A loop glutamate, paired with one binder arginine and touched by another, marked the site on the target, a DUF3846 domain-containing protein from Eubacteriales. The starting nanobody reached it with CDR1 and laid CDR3 along a neighboring target strand. All structures and binding effects described here were computed, and none was tested experimentally.

Target sequence: MRVLIIEPRKCPHVAEIDGSLKSMQEIVGGHIEAICPFADKVAIVCDEESKLKSDTEWNRLIPECNDVIKGTFFICGVDGAEFTDLSPELAEKYRNYFRYPPIRIDENGSIHVID

Starting nanobody: QVQLVESGGGSVQAGGSLRLSCAASGKTFSIRTYGWFRQAPGKEREGVAALITRGGSTYYADSVKGRFTVSLDNAKNTVYLQMNSLKPEDTALYYCAATTARLLEFAIIQLYEYWGQGTQVTVSA

Co-folded model of the target and the binder:
Amino acid sequence: MRVLIIEPRKCPHVAEIDGSLKSMQEIVGGHIEAICPFADKVAIVCDEESKLKSDTEWNRLIPECNDVIKGTFFICGVDGAEFTDLSPELAEKYRNYFRYPPIRIDENGSIHVID
Amino acid sequence: QVQLVESGGGSVQAGGSLRLSCAASGKTFSIRTYGWFRQAPGKEREGVAALITRGGSTYYADSVKGRFTVSLDNAKNTVYLQMNSLKPEDTALYYCAATTARLLEFAIIQLYEYWGQGTQVTVSA
């Protein structure tokens, strides 16, 4: 399954993953949360409990749902009740949308949007 | 570690109603989403409805929206599917499923970890 992986402080990259729950959990580092904040038929897959973990970095801001994602997440396609390949066109769109550098959270909890 | 047992299936005429029950047991505190799926003969299993355990958000397939209602009784750890205005096209084996994943606005089959045995629903014209 073709996905776009977004890691803290890195440019997004396209990867092939096996669509298993275990593989997805290993990528995000925890239990799965899947959200659809965009109009496109795509899902963000992230760690449900990342904000409870002190050793996980802040990653990207998602203004569409007023959220900030902590730790690695990925984007895949959605077709009805299934995750699907992310199309090359949507992979390029979201590579640009989530380009590096992302956000930074300072010691006071202030959010800094970089570039 | 989580067991799901469906009940309430049966035969009904078109326009009738049925209520399916799914009793969950075991480590149910970790469950974030319950889902109902169905499989008609010769067809792929499809998502019917889903419910997030916190907040009570629900999802419905377009083919059942307005006719089916999913709900959860936390005290009994039991998920219900109320099926009204049944059609012959609703004839299928219905499955309850559960996952630790939080699935907002979808029933993504690949993320469901625990499955019941299924209960048959037959709708005659």

Residues are numbered sequentially along each chain, without an antibody scheme. Each trial mutated the baseline, meaning the best design up to that point, and was compared with it.

## Trial 1: Arg102→Ser

Binder Arg102 in CDR3 made backbone hydrogen bonds with target Ile32 and Ala34, formed a salt bridge with Glu33 and leaned against Glu48, the loop glutamate. With Arg102→Ser, the predicted grip loosened greatly, and the mutation was dropped. No reliable binding pose emerged, perhaps because nothing in this sequence compensated for the lost salt bridge.

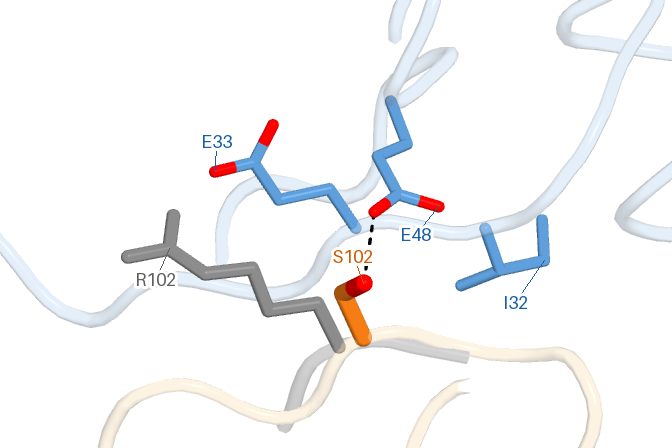
Arg102→Ser, with the old side chain in gray, the new one in orange and target Ile32, Glu33 and Glu48 in blue. Each close-up shows one of several predicted models, with close polar atoms joined by dashes; the description keeps to bonds found in a majority of the models.

## Trial 2: Arg32→Lys and Ala101→Val

Binder Arg32 in CDR1 formed the salt bridge with target Glu48, while binder Ala101 rested on target Ile32. Together, the mutations were expected to weaken binding sharply and were rejected. The variant could not be placed confidently. Lysine may have lacked arginine's hydrogen-bonding geometry, or branched valine may have crowded the strand.

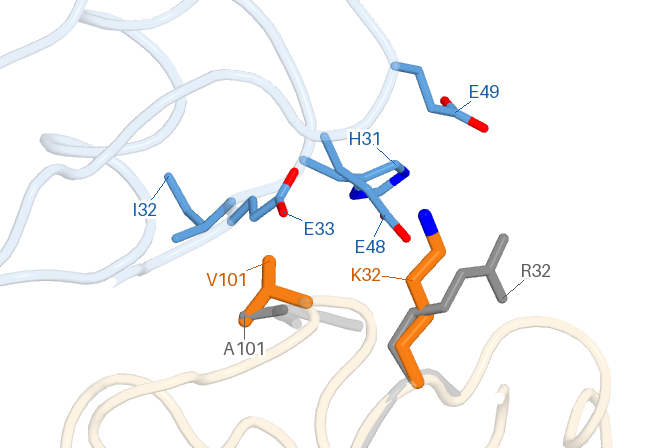
Arg32→Lys and Ala101→Val laid onto the baseline pose, near target Ile32, Glu48 and Glu49.

## Trial 3: Tyr112→Phe

Binder Tyr112 had no consistent contact with the target. Our calculations indicated that Tyr112→Phe favored complex formation, and it entered the baseline. Phe112 also made no lasting contact, although binder Ile109 gained packing against target Ala81. Removing the hydroxyl may have acted indirectly, through the shape of CDR3.

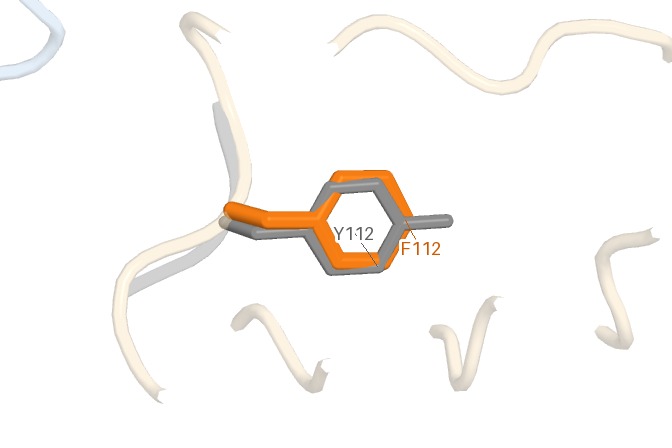
Tyr112→Phe, with no target residue near enough to be drawn.

## Trial 4: Leu103→Met

Binder Leu103 only grazed target Ala34. Leu103→Met helped predicted binding and was kept. Methionine remained just as peripheral, but binder Leu111 now reached target Ile32. The unbranched, more flexible side chain possibly let the loop settle better against the target.

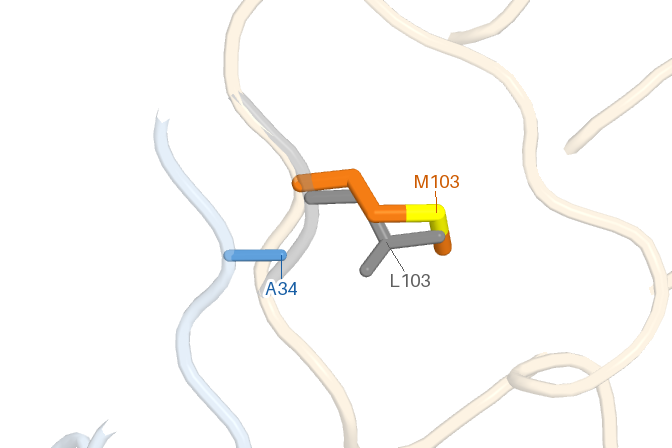
Leu103→Met beside target Ala34.

## Trial 5: Leu104→Phe and Leu111→Phe

Binder Leu104 paired its backbone with target Ala34 and lay against Ile35, while binder Leu111 sat among target Met24, Ile32 and Phe83. In the double variant, the modeled interaction was severely weakened, so the baseline stood. No dependable pose was found. A rigid ring may have been too bulky at position 111, although neither mutation was tested alone.

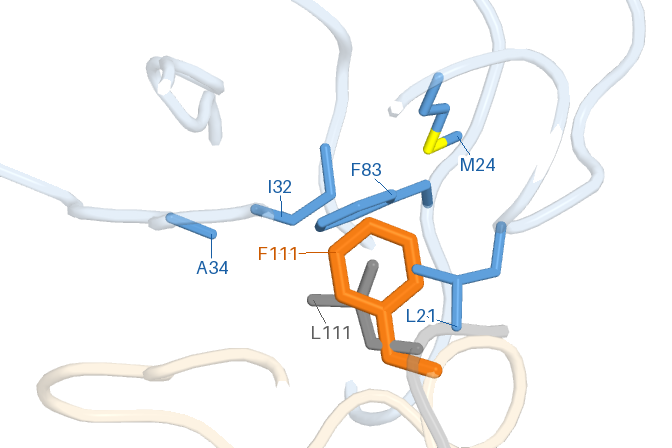
Leu111→Phe among target Leu21, Met24, Ile32, Ala34 and Phe83.

## Trial 6: Arg32→Tyr

Arg32→Tyr replaced the binder's salt-bridge partner for target Glu48 with a neutral aromatic residue. Predicted binding was greatly diminished, and arginine stayed. Tyr32 found no stable contact. Binder Leu104 also lost its backbone bond to target Ala34, and binder Phe106 lost contact with target Ile35 and Ala43, suggesting that the salt bridge helped hold CDR3 in place.

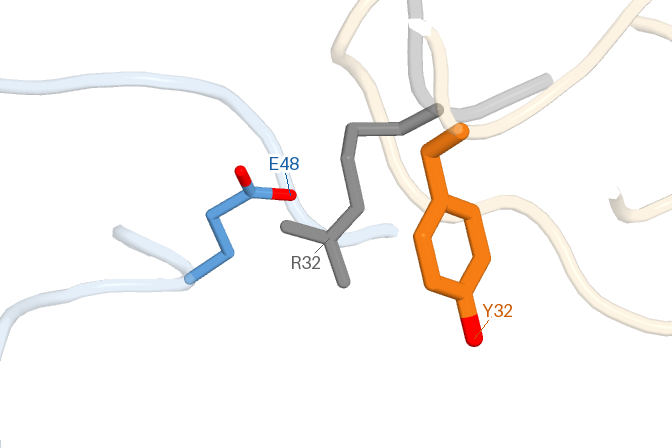
Arg32→Tyr beside target Glu48.

## Trial 7: Arg102→Pro and Leu104→Ile

Both binder residues paired their backbones with the target strand, Arg102 also engaging target Glu33 and Glu48, and Leu104 touching target Ile35. The variant's computed grip loosened drastically, and it was discarded. It had no credible pose. Proline lacks an amide hydrogen and plausibly broke the strand pairing, though isoleucine's branching could have contributed.

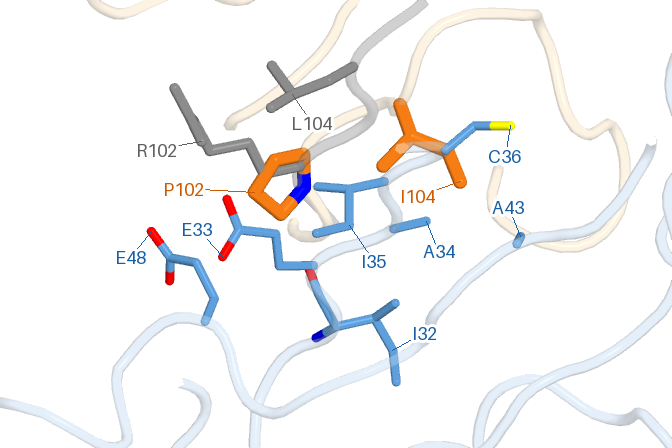
Arg102→Pro and Leu104→Ile laid onto the baseline pose, along target Ile32 to Cys36.

## Trial 8: Ala101→Asn and Arg102→Ser

Binder Ala101 touched only target Ile32, while binder Arg102 retained its strand pairing and its contacts with target Glu33 and Glu48. The two mutations were expected to improve binding, and both joined the baseline.

Asn101 stayed against target Ile32 and added hydrogen bonds to that residue's backbone and to Gln25. Ser102 preserved the strand pairing, touched target Glu33 and hydrogen-bonded to Glu48, while binder Leu111 lost contact with target Met24. Since serine alone had fared poorly, it probably depended on Asn101's added bonds, on the intervening Met103 and Phe112, or on both.

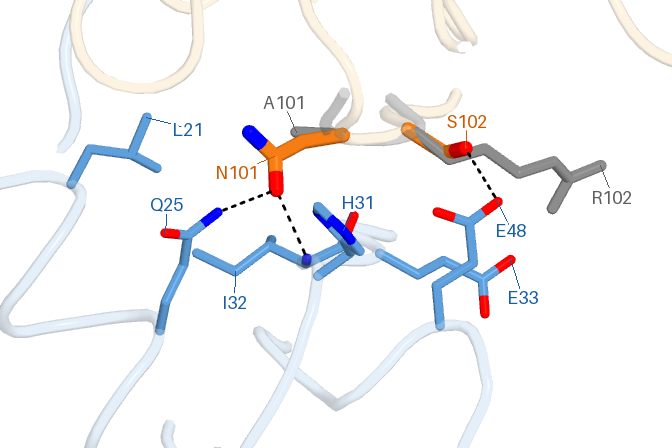
Ala101→Asn and Arg102→Ser near target Gln25, Ile32, Glu33 and Glu48.

## Trial 9: Arg54→Thr and Ile108→Tyr

Binder Arg54 in CDR2 brushed target Glu48, and binder Ile108 nestled against target Ala81, Glu82 and Phe83. Our calculations indicated that the mutations strongly disfavored complex formation, and neither was kept. The pose was uncertain. Tyrosine may have overfilled isoleucine's space, and removing a positive charge near an acidic surface may have added to the cost.

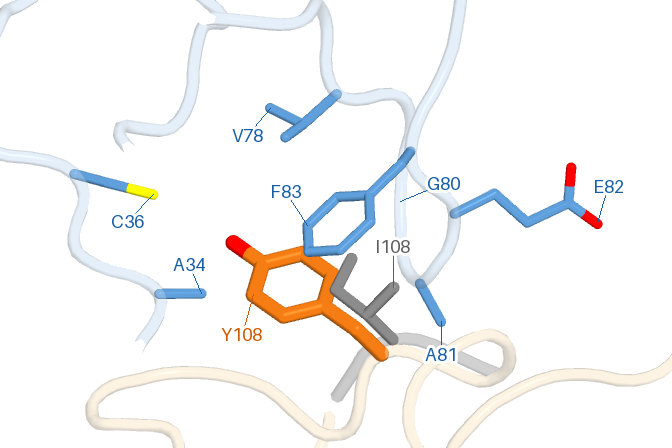
Ile108→Tyr near target Val78, Ala81, Glu82 and Phe83.

## Trial 10: Arg32→Asp and Asn101→Asp

Binder Arg32 paired with target Glu48, and binder Asn101 hydrogen-bonded to target Gln25 and Ile32. The two aspartates badly hurt predicted binding and were rejected. No trustworthy pose resulted. Asp32 would probably repel target Glu48, while Asp101 would lack the side-chain hydrogen-bond donor of asparagine.

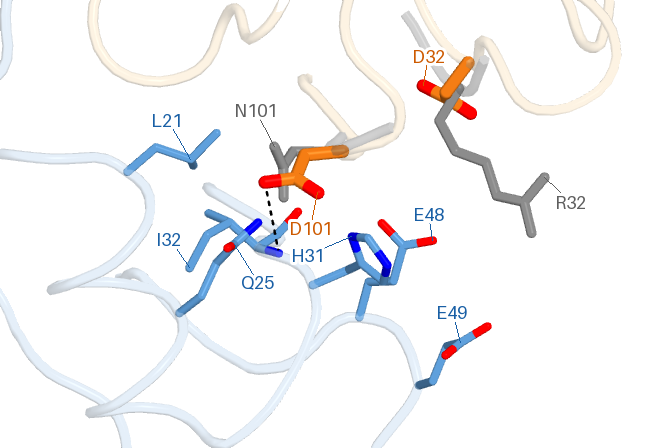
Arg32→Asp and Asn101→Asp near target Gln25, Ile32, Glu48 and Glu49.

## Trial 11: Leu111→His and Glu113→Leu

Binder Leu111 contacted target Ile32 and Phe83, and binder Glu113 lay against target Leu21. In this variant, the computed interaction was much weakened, leaving the baseline unchanged. Its placement was unresolved. Polar histidine likely suited the hydrophobic patch poorly, but its effect could not be separated from that of Leu113.

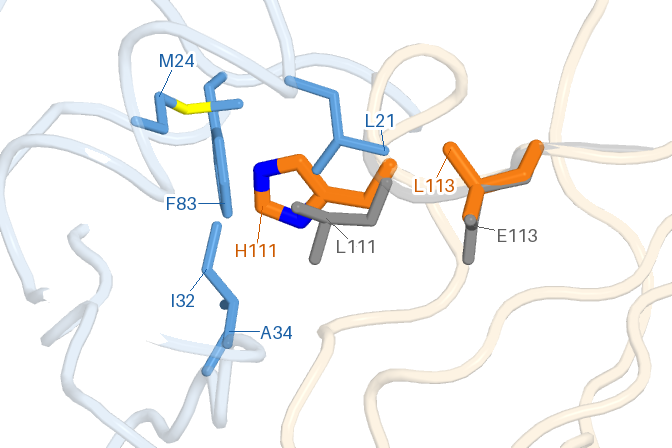
Leu111→His and Glu113→Leu laid onto the baseline pose, near target Leu21, Ile32 and Phe83.

## Trial 12: Ala107→Arg and Gln110→Tyr

Binder Ala107 skimmed target Ala81, whereas binder Gln110 lay across target Glu82 and Phe83 and hydrogen-bonded to the latter's backbone. The mutant's predicted binding was sharply diminished, and it was set aside. No well-defined complex formed in the model. Loss of glutamine's hydrogen bond, or crowding by either larger residue, could have been responsible.

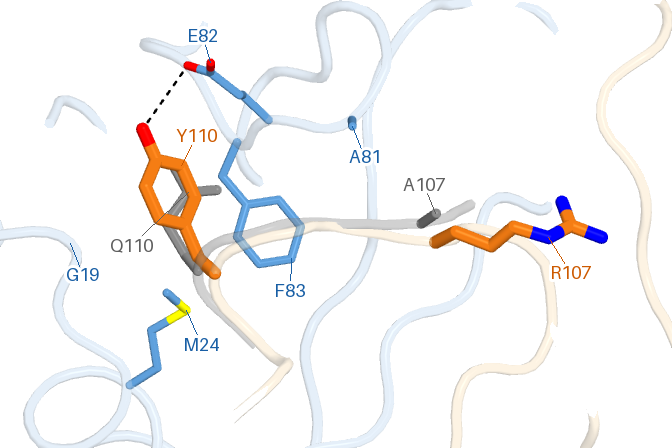
Ala107→Arg and Gln110→Tyr near target Ala81, Glu82 and Phe83.

## Trial 13: Thr100→Gln

Binder Thr100 hydrogen-bonded to target His31. With Thr100→Gln, the modeled grip neither tightened nor loosened appreciably, and threonine was retained. Gln100 rested against His31 instead, apparently trading the hydrogen bond for packing of similar value.

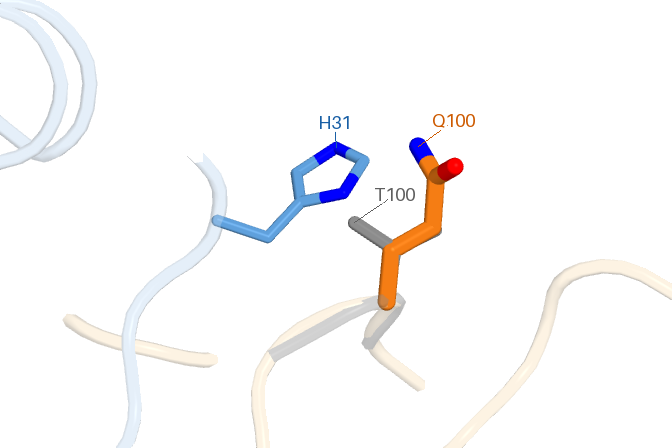
Thr100→Gln beside target His31.

## Trial 14: Asn101→Glu and Leu111→Trp

Binder Asn101 linked target Gln25 and Ile32, while binder Leu111 touched target Ile32 and Phe83. The mutations were expected to weaken binding substantially and were not adopted. No convincing pose was obtained. Both enlarged a side chain beside target Ile32, so crowding was a plausible cause, as was glutamate's inability to donate hydrogen bonds.

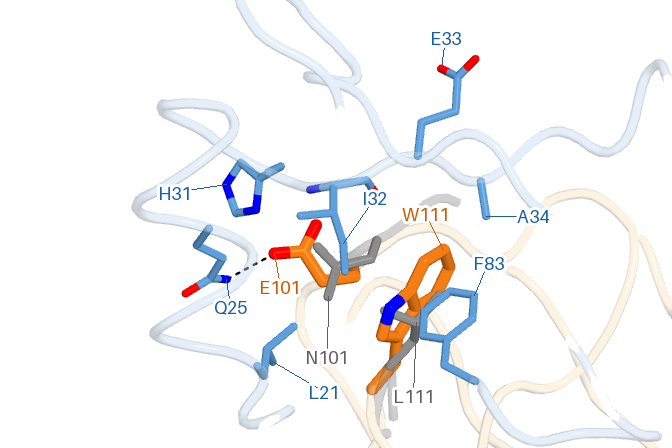
Asn101→Glu and Leu111→Trp near target Gln25, Ile32 and Phe83.

## Trial 15: Ser102→Arg and Leu111→Met

Binder Ser102 paired with the target strand, touched Glu33 and hydrogen-bonded to Glu48; binder Leu111 met target Ile32 and Phe83. Our calculations indicated that the mutations heavily disfavored complex formation, so the baseline held. Arg102 nevertheless regained its salt bridge with target Glu33 while keeping the strand pairing, and Met111 added target Ala34 to leucine's contacts. The hydrogen bond to Glu48 gave way to packing, but the contacts did not readily explain so large a decline.

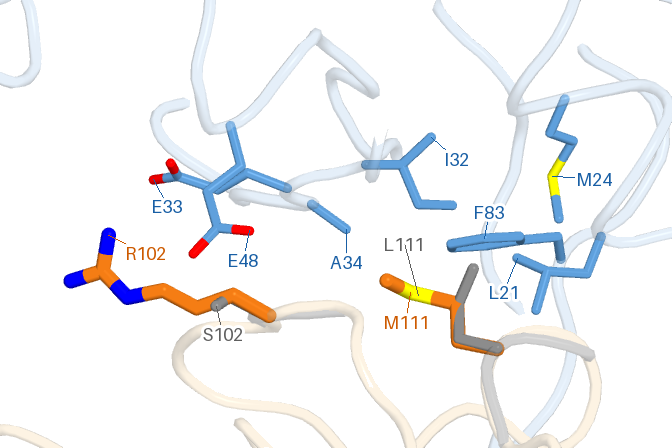
Ser102→Arg and Leu111→Met near target Ile32, Glu33, Ala34, Glu48 and Phe83.

## Trial 16: Leu104→Tyr and Phe106→Leu

Binder Leu104 made a backbone bond with target Ala34, and binder Phe106 spread over target Ala34, Ile35, Cys36, Ala43 and Val78. The pair of mutations helped predicted binding and was carried forward. Tyr104 kept the backbone bond and gained packing against target Glu33 and Ile35, whereas Leu106 touched only Cys36. Shifting aromatic bulk along the loop may have improved its fit to the strand, though neither mutation could be credited alone.

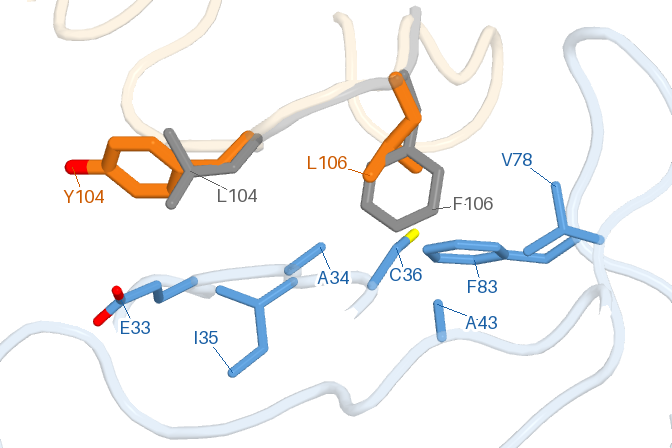
Leu104→Tyr and Phe106→Leu near target Glu33, Ala34, Ile35 and Cys36.

## The best design and what the predictions favored

Best nanobody: QVQLVESGGGSVQAGGSLRLSCAASGKTFSIRTYGWFRQAPGKEREGVAALITRGGSTYYADSVKGRFTVSLDNAKNTVYLQMNSLKPEDTALYYCAATTNSMYELAIIQLFEYWGQGTQVTVSA

This design carried Ala101→Asn, Arg102→Ser, Leu103→Met, Leu104→Tyr, Phe106→Leu and Tyr112→Phe, all in CDR3. It was predicted to bind far better than the starting nanobody, with a confidently modeled interface. Binder Arg32 now formed salt bridges with both target Glu48 and Glu49, although the binder's framework Glu44 lay near the like-charged target Glu82.

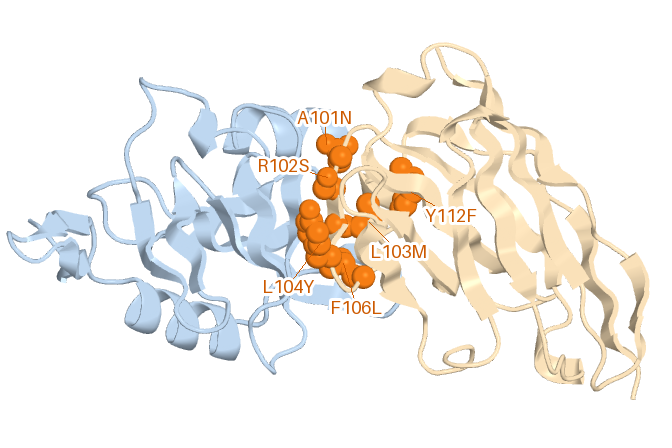
The final complex, with the target in pale blue, the binder in pale orange and the side chains that differ from the start as orange spheres.

The predictions favored a binder that paired its backbone at positions 102 and 104 with target Ile32 and Ala34, and offered Arg32 to the acidic loop. Along the strand, they preferred compact, neutral hydrogen-bonding residues, Asn101 together with Ser102, followed by aromatic Tyr104 together with Leu106. Binder Ile108, Ile109 and Gln110 held target Ala81 to Phe83 through packing and hydrogen bonds to the backbone, while medium-sized, aliphatic Leu111 covered target Ile32 and Phe83. Binder Met103 and Phe112 appeared to help indirectly, and position 100 accepted threonine or glutamine.

The predictions argued against giving up binder Arg32 or introducing Ser102 alone into the starting sequence. On the less direct evidence of paired mutations, they also disfavored acidic or branched residues at 101, proline at 102, tyrosine at 108 or 110, and every replacement tried for Leu111.